# Nanobody substitutions against a Chitinophaga DUF302 protein

The target is a DUF302 domain-containing protein from Chitinophaga.

Target sequence: MKTDKINTVIDQPFEQVLTAARKAIVNNGFLLLHEINPQAILASHQIVIGPIRQLLFFHPAYMQQLLQADPNAVIEVPLKLVLREVDDHSTAVTYSDPVLQLQDYSGLETLGSELSQRVTALLKELL

The site includes a largely nonpolar loop, a neighboring helix and several charged side chains. The binder is a nanobody, whose framework carries three variable loops, CDR1 to CDR3.

Starting nanobody: QVQLQESGGGLVQPGGSLRLSCAASGFTFSRTTMHWVRQAPEKGLEWVSTISSSGEDKYYKDSVKGRFTVSRDNAKNTLYLQMNSLKPEDAAQYYCAKLYPHPFIMKISTGPSVYRGQGTQVTVSS

Here is the predicted structure of the unmutated complex.
């Protein structure tokens, strides 16, 4: 079974990668829509973990293209980038490949390819 | 290697205040999430507070919210815990801590998963 999840480790501390990721999302044609902080959520339930952040991003222009081609694909968006501290000098970055997320929807092959290229470009800014 | 030295404990009356300090060395303090934990006699380690490496995110155990404030000075490699409105149930040995790289989660019920110092005693008595 193919996985659409890509995981890479960046040789920078968590808060540097988080700051760079916020900027890279905007620089590559997305709006940063929301952040989910599992560390804060778990702390409120007395569970202590290291840093994790989920960044949710998309753009109205991409949403418009998606809806025009196949509204059933809305479940695949917004895109998500997950950052997790590995240690004091490295951060894991995980995301779903938009090509694979959208491949089973009619008329979304070009959008999937464009989103994948932009996500690849934003990840290069983190390296 | 990792060295953590707690200080500032003492005896206070209920409702009193104390400020704990933790001197850190042997690791890059400014890149490290730090924690305060405590242990009362014959009890396991209890999480108290967490502060992000920049100091921008702070988390507290419910029973200390509004009474305790965690802070850090990355230029001095020092972690602080301001404890106000102290209660008898706050009496414990207090430790500053950092997580081991693995496991990622602090598993208090299965023993220590953190680097910590020798601790500093907080006693609350009427």

All structures and outcomes here are computed, and none comes from a laboratory measurement. Numbering is sequential along each chain and follows no antibody scheme. Each round is compared with the parent sequence, meaning the best design so far.

## Round 1: S53K + D57Q

In CDR2, binder S53 hydrogen-bonds to target E15, while binder D57 lies near E15 and forms a salt bridge with target R53. What happens with lysine at 53 and glutamine at 57?

Prediction: The pair is computed to be unfavorable, and the parent sequence stays. No reliable binding pose emerges. Both substitutions remove a polar partner for the target, but their effects cannot be separated here.

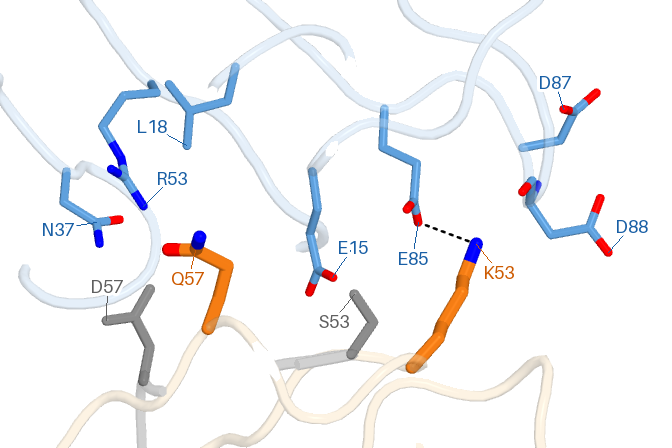
S53K + D57Q near target E15 and R53, with old side chains in gray, new ones in orange and target residues in blue. Dashes in these pictures mark polar contacts in a single prediction; only those that persist from model to model count as bonds in the text.

## Round 2: I105E

Binder I105, in CDR3, rests against I49 in the target's nonpolar loop. How does glutamate fare there?

Prediction: Predicted binding is reduced, and isoleucine stays. The variant cannot be placed on the target with confidence. A charge beside I49 may have to shed water without gaining a partner.

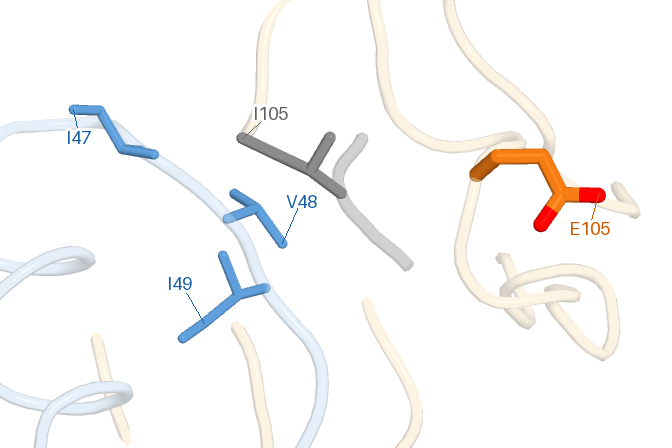
I105E, overlaid on the parent sequence's pose, with target I47, V48 and I49.

## Round 3: Y59M

Binder Y59, in CDR2, hydrogen-bonds to target N37 and lies against Q39 and A40 in the target's helix. What does methionine do in its place?

Prediction: This is a predicted gain, and Y59M joins the parent sequence. Methionine keeps the helix contacts without the hydrogen bond, while binder W47 loses touch with target Q46. A flexible, nonpolar chain may fit this surface better than a rigid ring.

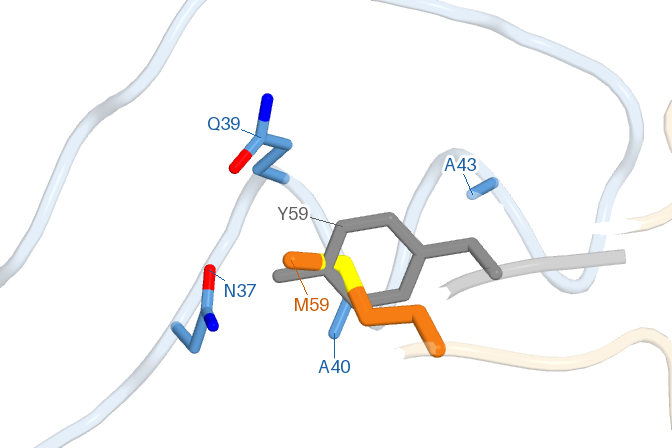
Y59M with target N37, Q39, A40 and A43.

## Round 4: L99R

In CDR3, binder L99 meets target V48 and I49. How does arginine compare?

Prediction: Arginine is predicted to diminish binding, so leucine remains. It touches the same residues plus target G50. Binder W47 trades target V48 for S44, and binder F104 gains target R84. The likely cost is a charge without a salt bridge against a nonpolar surface.

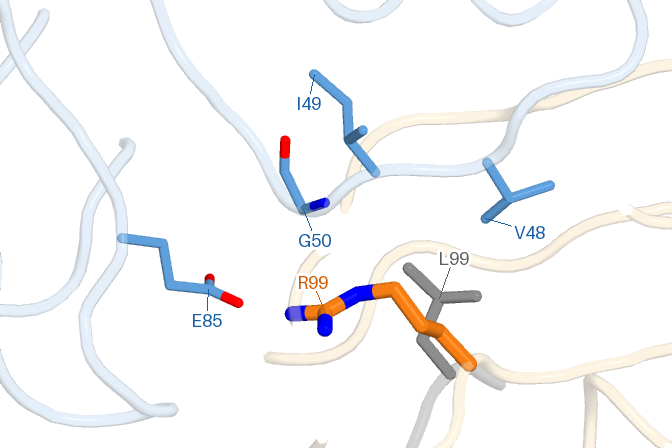
L99R with target V48, I49, G50 and E85.

## Round 5: R31K

Binder R31, in CDR1, lies against target P13 and D88. Does it matter if lysine carries the positive charge instead?

Prediction: The result is a predicted loss, and the substitution is dropped. Lysine touches the same two residues, so the contacts do not explain the difference.

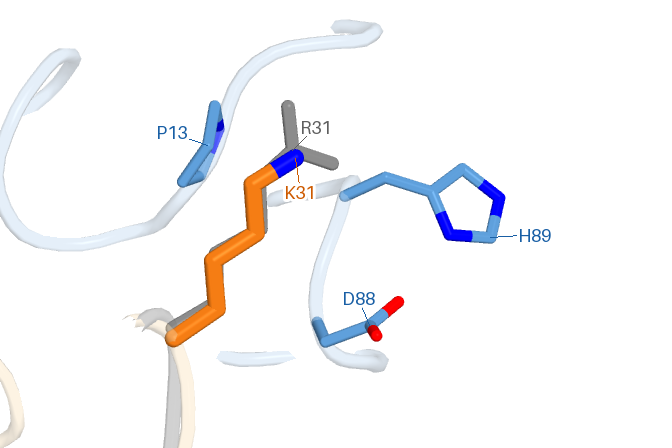
R31K beside target P13, D88 and H89.

## Round 6: S53R

The hydroxyl of binder S53 hydrogen-bonds to target E15. What follows when arginine is offered to that acidic residue?

Prediction: Predicted binding is greatly reduced, and serine stays. The variant has no dependable pose. Although the charges are complementary, this spot probably suits a short hydrogen-bond donor and lacks room for a long side chain.

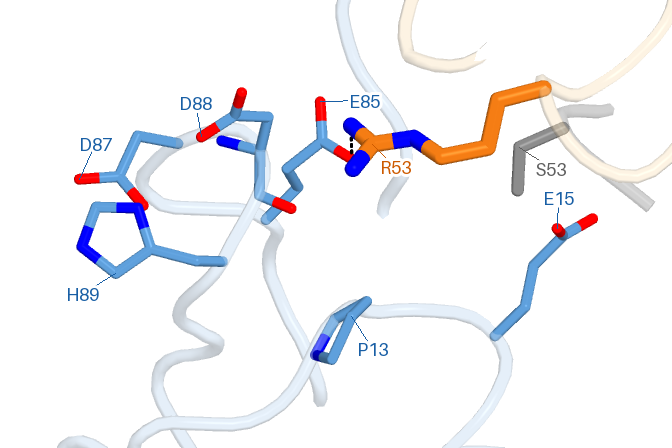
S53R with target P13, E15, E85 and D88.

## Round 7: I105N

Binder I105 makes a nonpolar contact with target I49. What is the effect of asparagine, which is polar but uncharged?

Prediction: Predicted binding is essentially unchanged, and the parent sequence is kept. Asparagine makes no lasting contact, but binder K107 now touches target I47, and binder I108 touches target Q46, perhaps compensating. This suggests that the loss in round 2 owes more to glutamate's charge than to the missing isoleucine.

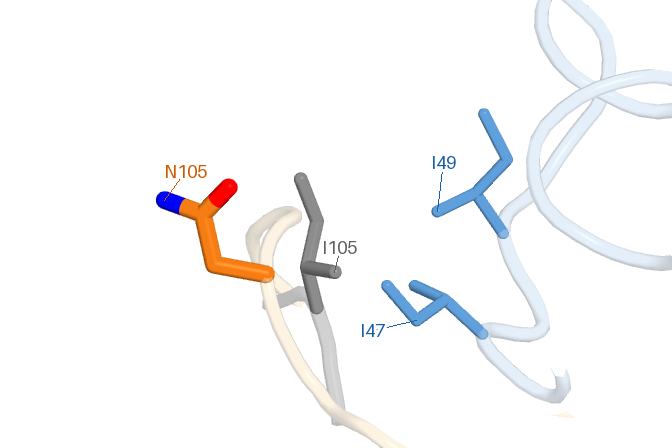
I105N beside target I47 and I49.

## Round 8: R31G

Binder R31 contacts target P13 and D88. What if glycine removes the side chain altogether?

Prediction: Glycine is predicted to be harmful and is not adopted. It only grazes target E85 and D88, and the P13 contact disappears. Lost packing is a plausible cause, as is a floppier CDR1.

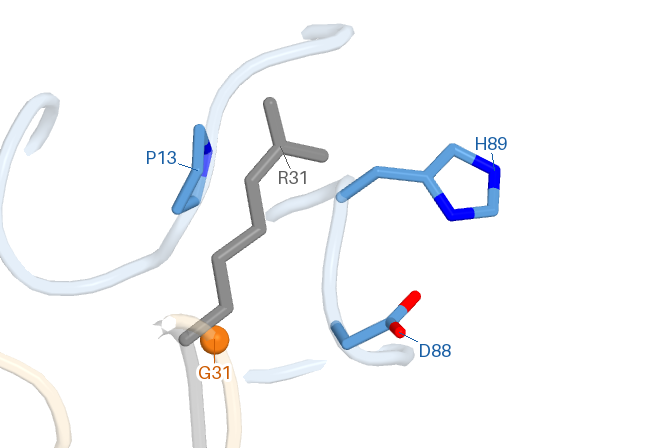
R31G with target P13, D88 and H89.

## Round 9: I108L

Binder I108, in CDR3, leans on target V48. Does its isomer leucine behave differently?

Prediction: The swap is computed to be about neutral, so isoleucine stays. Leucine keeps the V48 contact, and binder F104 picks up target R84. Either branching pattern appears to serve against this valine.

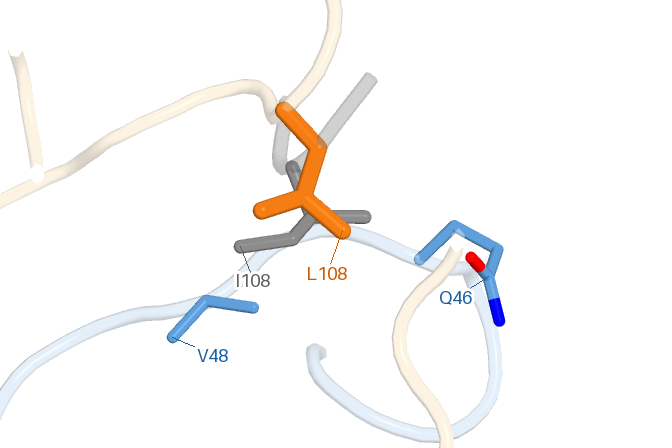
I108L near target Q46 and V48.

## Round 10: D57Q

Binder D57 pairs with target R53 but also sits near the like charge of target E15. How does neutral glutamine shift that balance?

Prediction: A large predicted loss follows, and aspartate is retained. No trustworthy pose is found. Glutamine should relieve the repulsion but cannot form the salt bridge, which suggests that the attraction to target R53 matters much more.

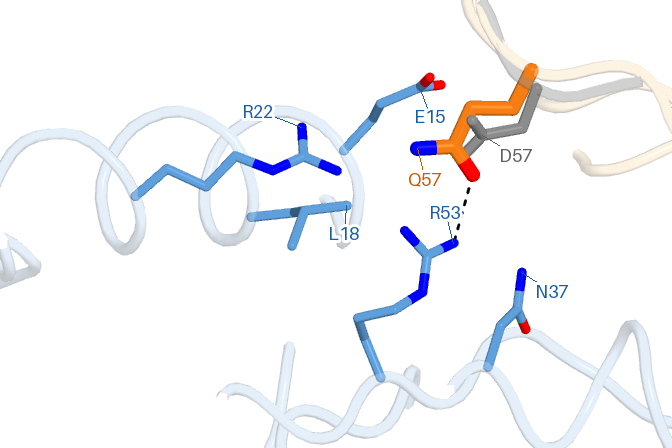
D57Q with target E15, R22, N37 and R53.

## Round 11: S54K

Binder S54, in CDR2, holds target E15 through backbone and side-chain hydrogen bonds. What does lysine bring?

Prediction: Lysine is computed to be unfavorable, leaving the parent sequence as it is. The backbone bond survives and binder S53 adds another, but the lysine side chain merely lies against E15. Losing the hydroxyl's hydrogen bond probably accounts for the decline.

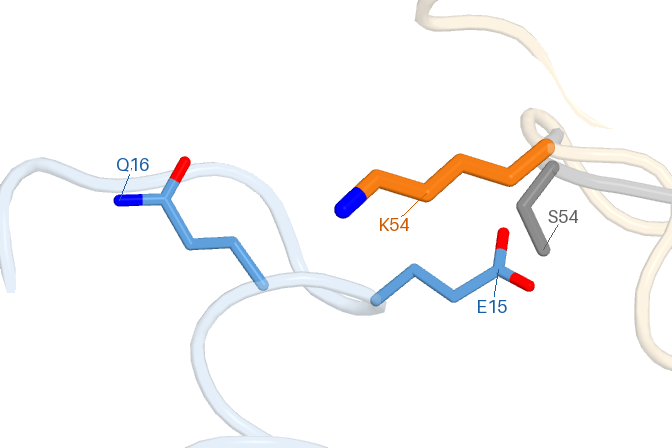
S54K beside target E15 and Q16.

## Round 12: L99S

Binder L99 covers part of target V48 and I49. How does small, polar serine perform there?

Prediction: Serine is predicted to diminish binding sharply and is set aside. With no reliable pose, the reason is uncertain, but it may leave a gap where leucine shields the nonpolar loop from water.

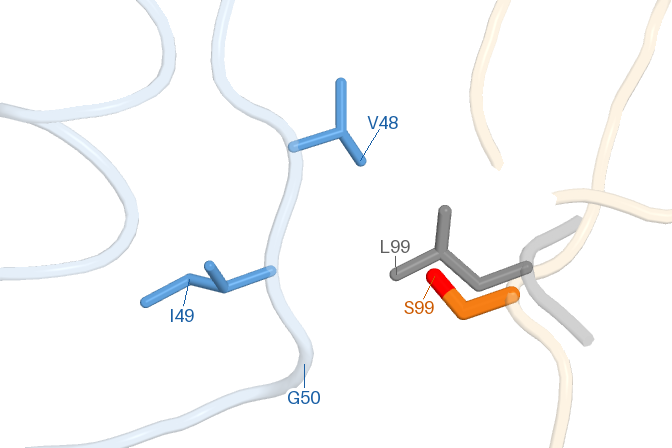
L99S with target V48, I49 and G50.

## Round 13: R31Y

Binder R31 touches target P13 and D88 without forming a salt bridge. What changes with tyrosine?

Prediction: Predicted binding is greatly improved, and R31Y enters the parent sequence. Tyrosine keeps both contacts and reaches target H89. Target D88 gains a hydrogen bond from binder T32 and a salt bridge from binder K98, and the backbones of binder F104 and target G50 form a hydrogen bond. Some contacts with target Q46 and V48 lapse. An uncharged side chain with nonpolar surface may suit P13 while letting other binder residues engage D88.

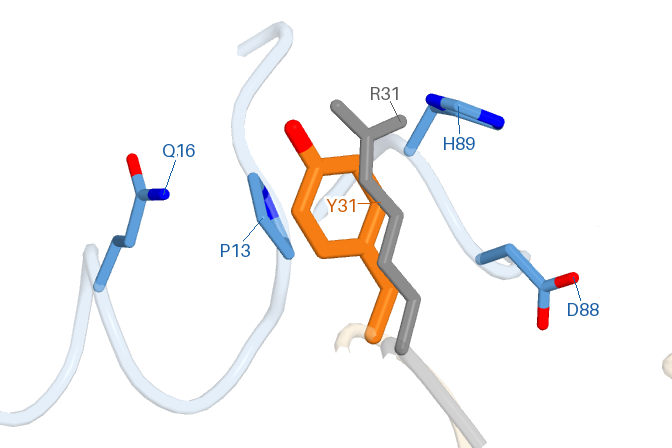
R31Y with target P13, Q16, D88 and H89.

## Round 14: L99R + V114F

Binder L99 now rests on target I49, while binder V114, also in CDR3, has no stable target contact. What do arginine at 99 and phenylalanine at 114 do together?

Prediction: The pair is predicted to boost binding, and both are carried forward. R99 touches target G50 and forms a salt bridge with target E85, while F114 makes no lasting contact. Binder F104 loses target P51 and E85, and binder I105 loses target I47.

The salt bridge, absent in round 4, may explain the contrast. However, both Y31 and F114 are new since then, so neither substitution in this pair can take the credit alone.

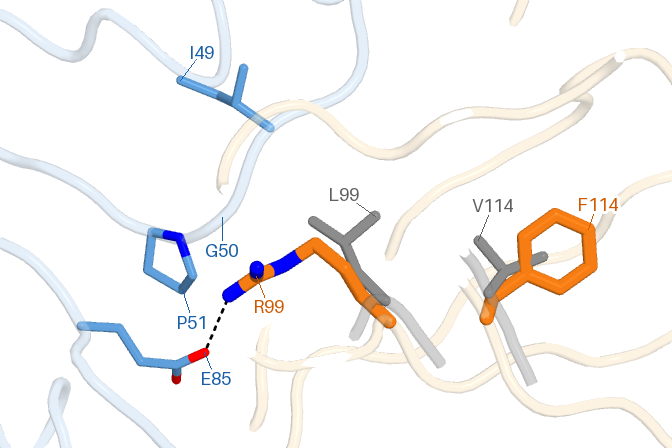
L99R + V114F with target I49, G50, P51 and E85.

## Round 15: Y31R

Binder Y31 lies against target P13, D88 and H89. What happens when arginine returns in this newer setting?

Prediction: The reversal is computed to be strongly unfavorable, so tyrosine stays. Arginine keeps P13 and D88 but not H89. Binder T32 and K98 lose their bonds to D88, and binder S53 loses its bond to target E15. Arginine here may unsettle the surrounding polar network.

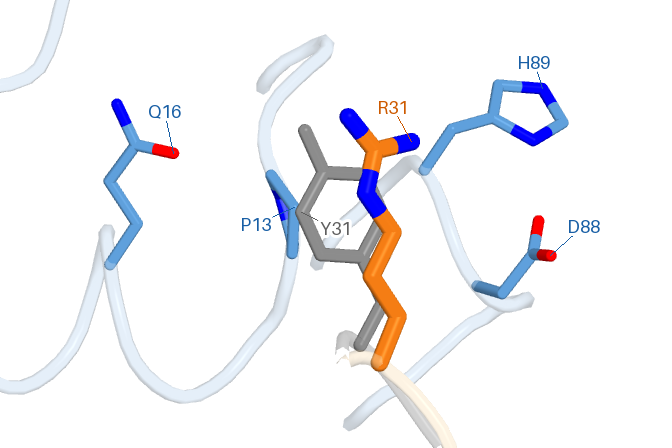
Y31R near target P13, Q16, D88 and H89.

## Round 16: Y31V

Binder Y31 spans target P13, D88 and H89. How does the much smaller valine compare?

Prediction: Valine is predicted to be harmless but no clear help, and tyrosine remains. It touches P13 and D88, and binder T28 takes up H89. Binder T32 loses its hydrogen bond to D88, and binder E56 nears the like charge of target E15. Neither the ring nor the T32 bond seems essential, leaving uncharged packing as the likelier requirement.

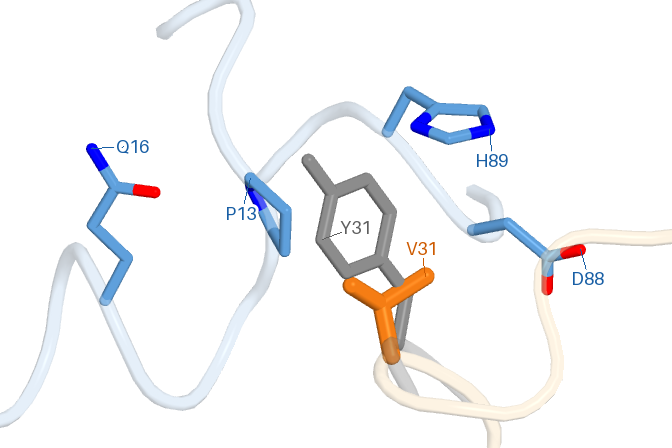
Y31V with target P13, Q16, D88 and H89.

## Round 17: R99F

Binder R99 contacts target G50 and pairs with target E85. What is the effect of phenylalanine?

Prediction: This is a large predicted loss, and arginine stays. Phenylalanine finds no stable target contact. Elsewhere, binder S53 gains a backbone bond to target E15, binder E56 approaches that same acid, and binder I108 meets target V48. The missing salt bridge is the likely cost, and the rigid ring apparently cannot recover leucine's packing.

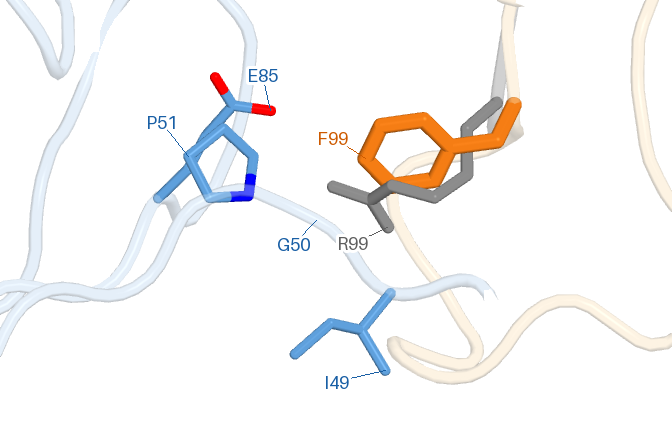
R99F with target I49, G50, P51 and E85.

## The resulting design: R31Y + Y59M + L99R + V114F

The best design is the one from round 14. It shows a large predicted gain over the start, and its interface is modelled with confidence.

Final nanobody: QVQLQESGGGLVQPGGSLRLSCAASGFTFSYTTMHWVRQAPEKGLEWVSTISSSGEDKMYKDSVKGRFTVSRDNAKNTLYLQMNSLKPEDAAQYYCAKRYPHPFIMKISTGPSFYRGQGTQVTVSS

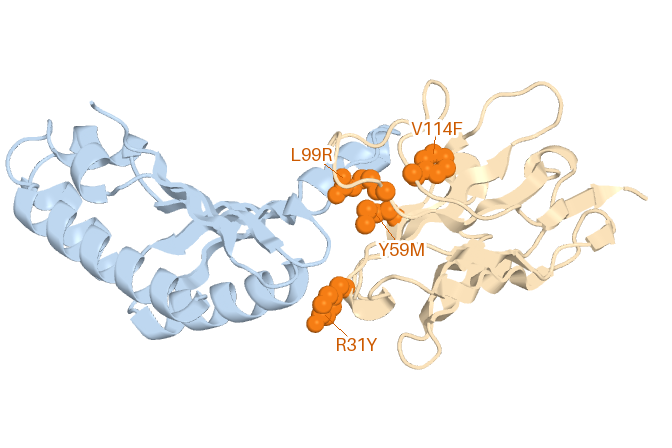
The final complex, with the target in pale blue, the binder in pale orange and side chains that differ from the start as orange spheres.

## What this target wants from a binder

In CDR1, the predictions favor an uncharged side chain at binder position 31 that can pack against target P13 and D88. Tyrosine and valine both serve, whereas arginine, lysine and glycine are best avoided.

In CDR2, they favor serines at 53 and 54 to hydrogen-bond with target E15, aspartate at 57 to pair with target R53, and methionine at 59 against the helix. Long basic side chains at 53 or 54 are disfavored despite the nearby acid, as is glutamine at 57.

In CDR3, position 99 depends on context. Leucine is preferred in the earlier setting, while arginine reaches target E85 in the design carrying Y31 and F114. Serine and phenylalanine are strongly disfavored there. Binder F104 and M106 hold the target backbone at G50 and V48, binder K98 pairs with target D88, and framework W47 covers target A43 and V48, though none of these is varied. The predictions allow asparagine at binder position 105 and leucine at 108, but argue against a negative charge at 105, beside the target's nonpolar loop.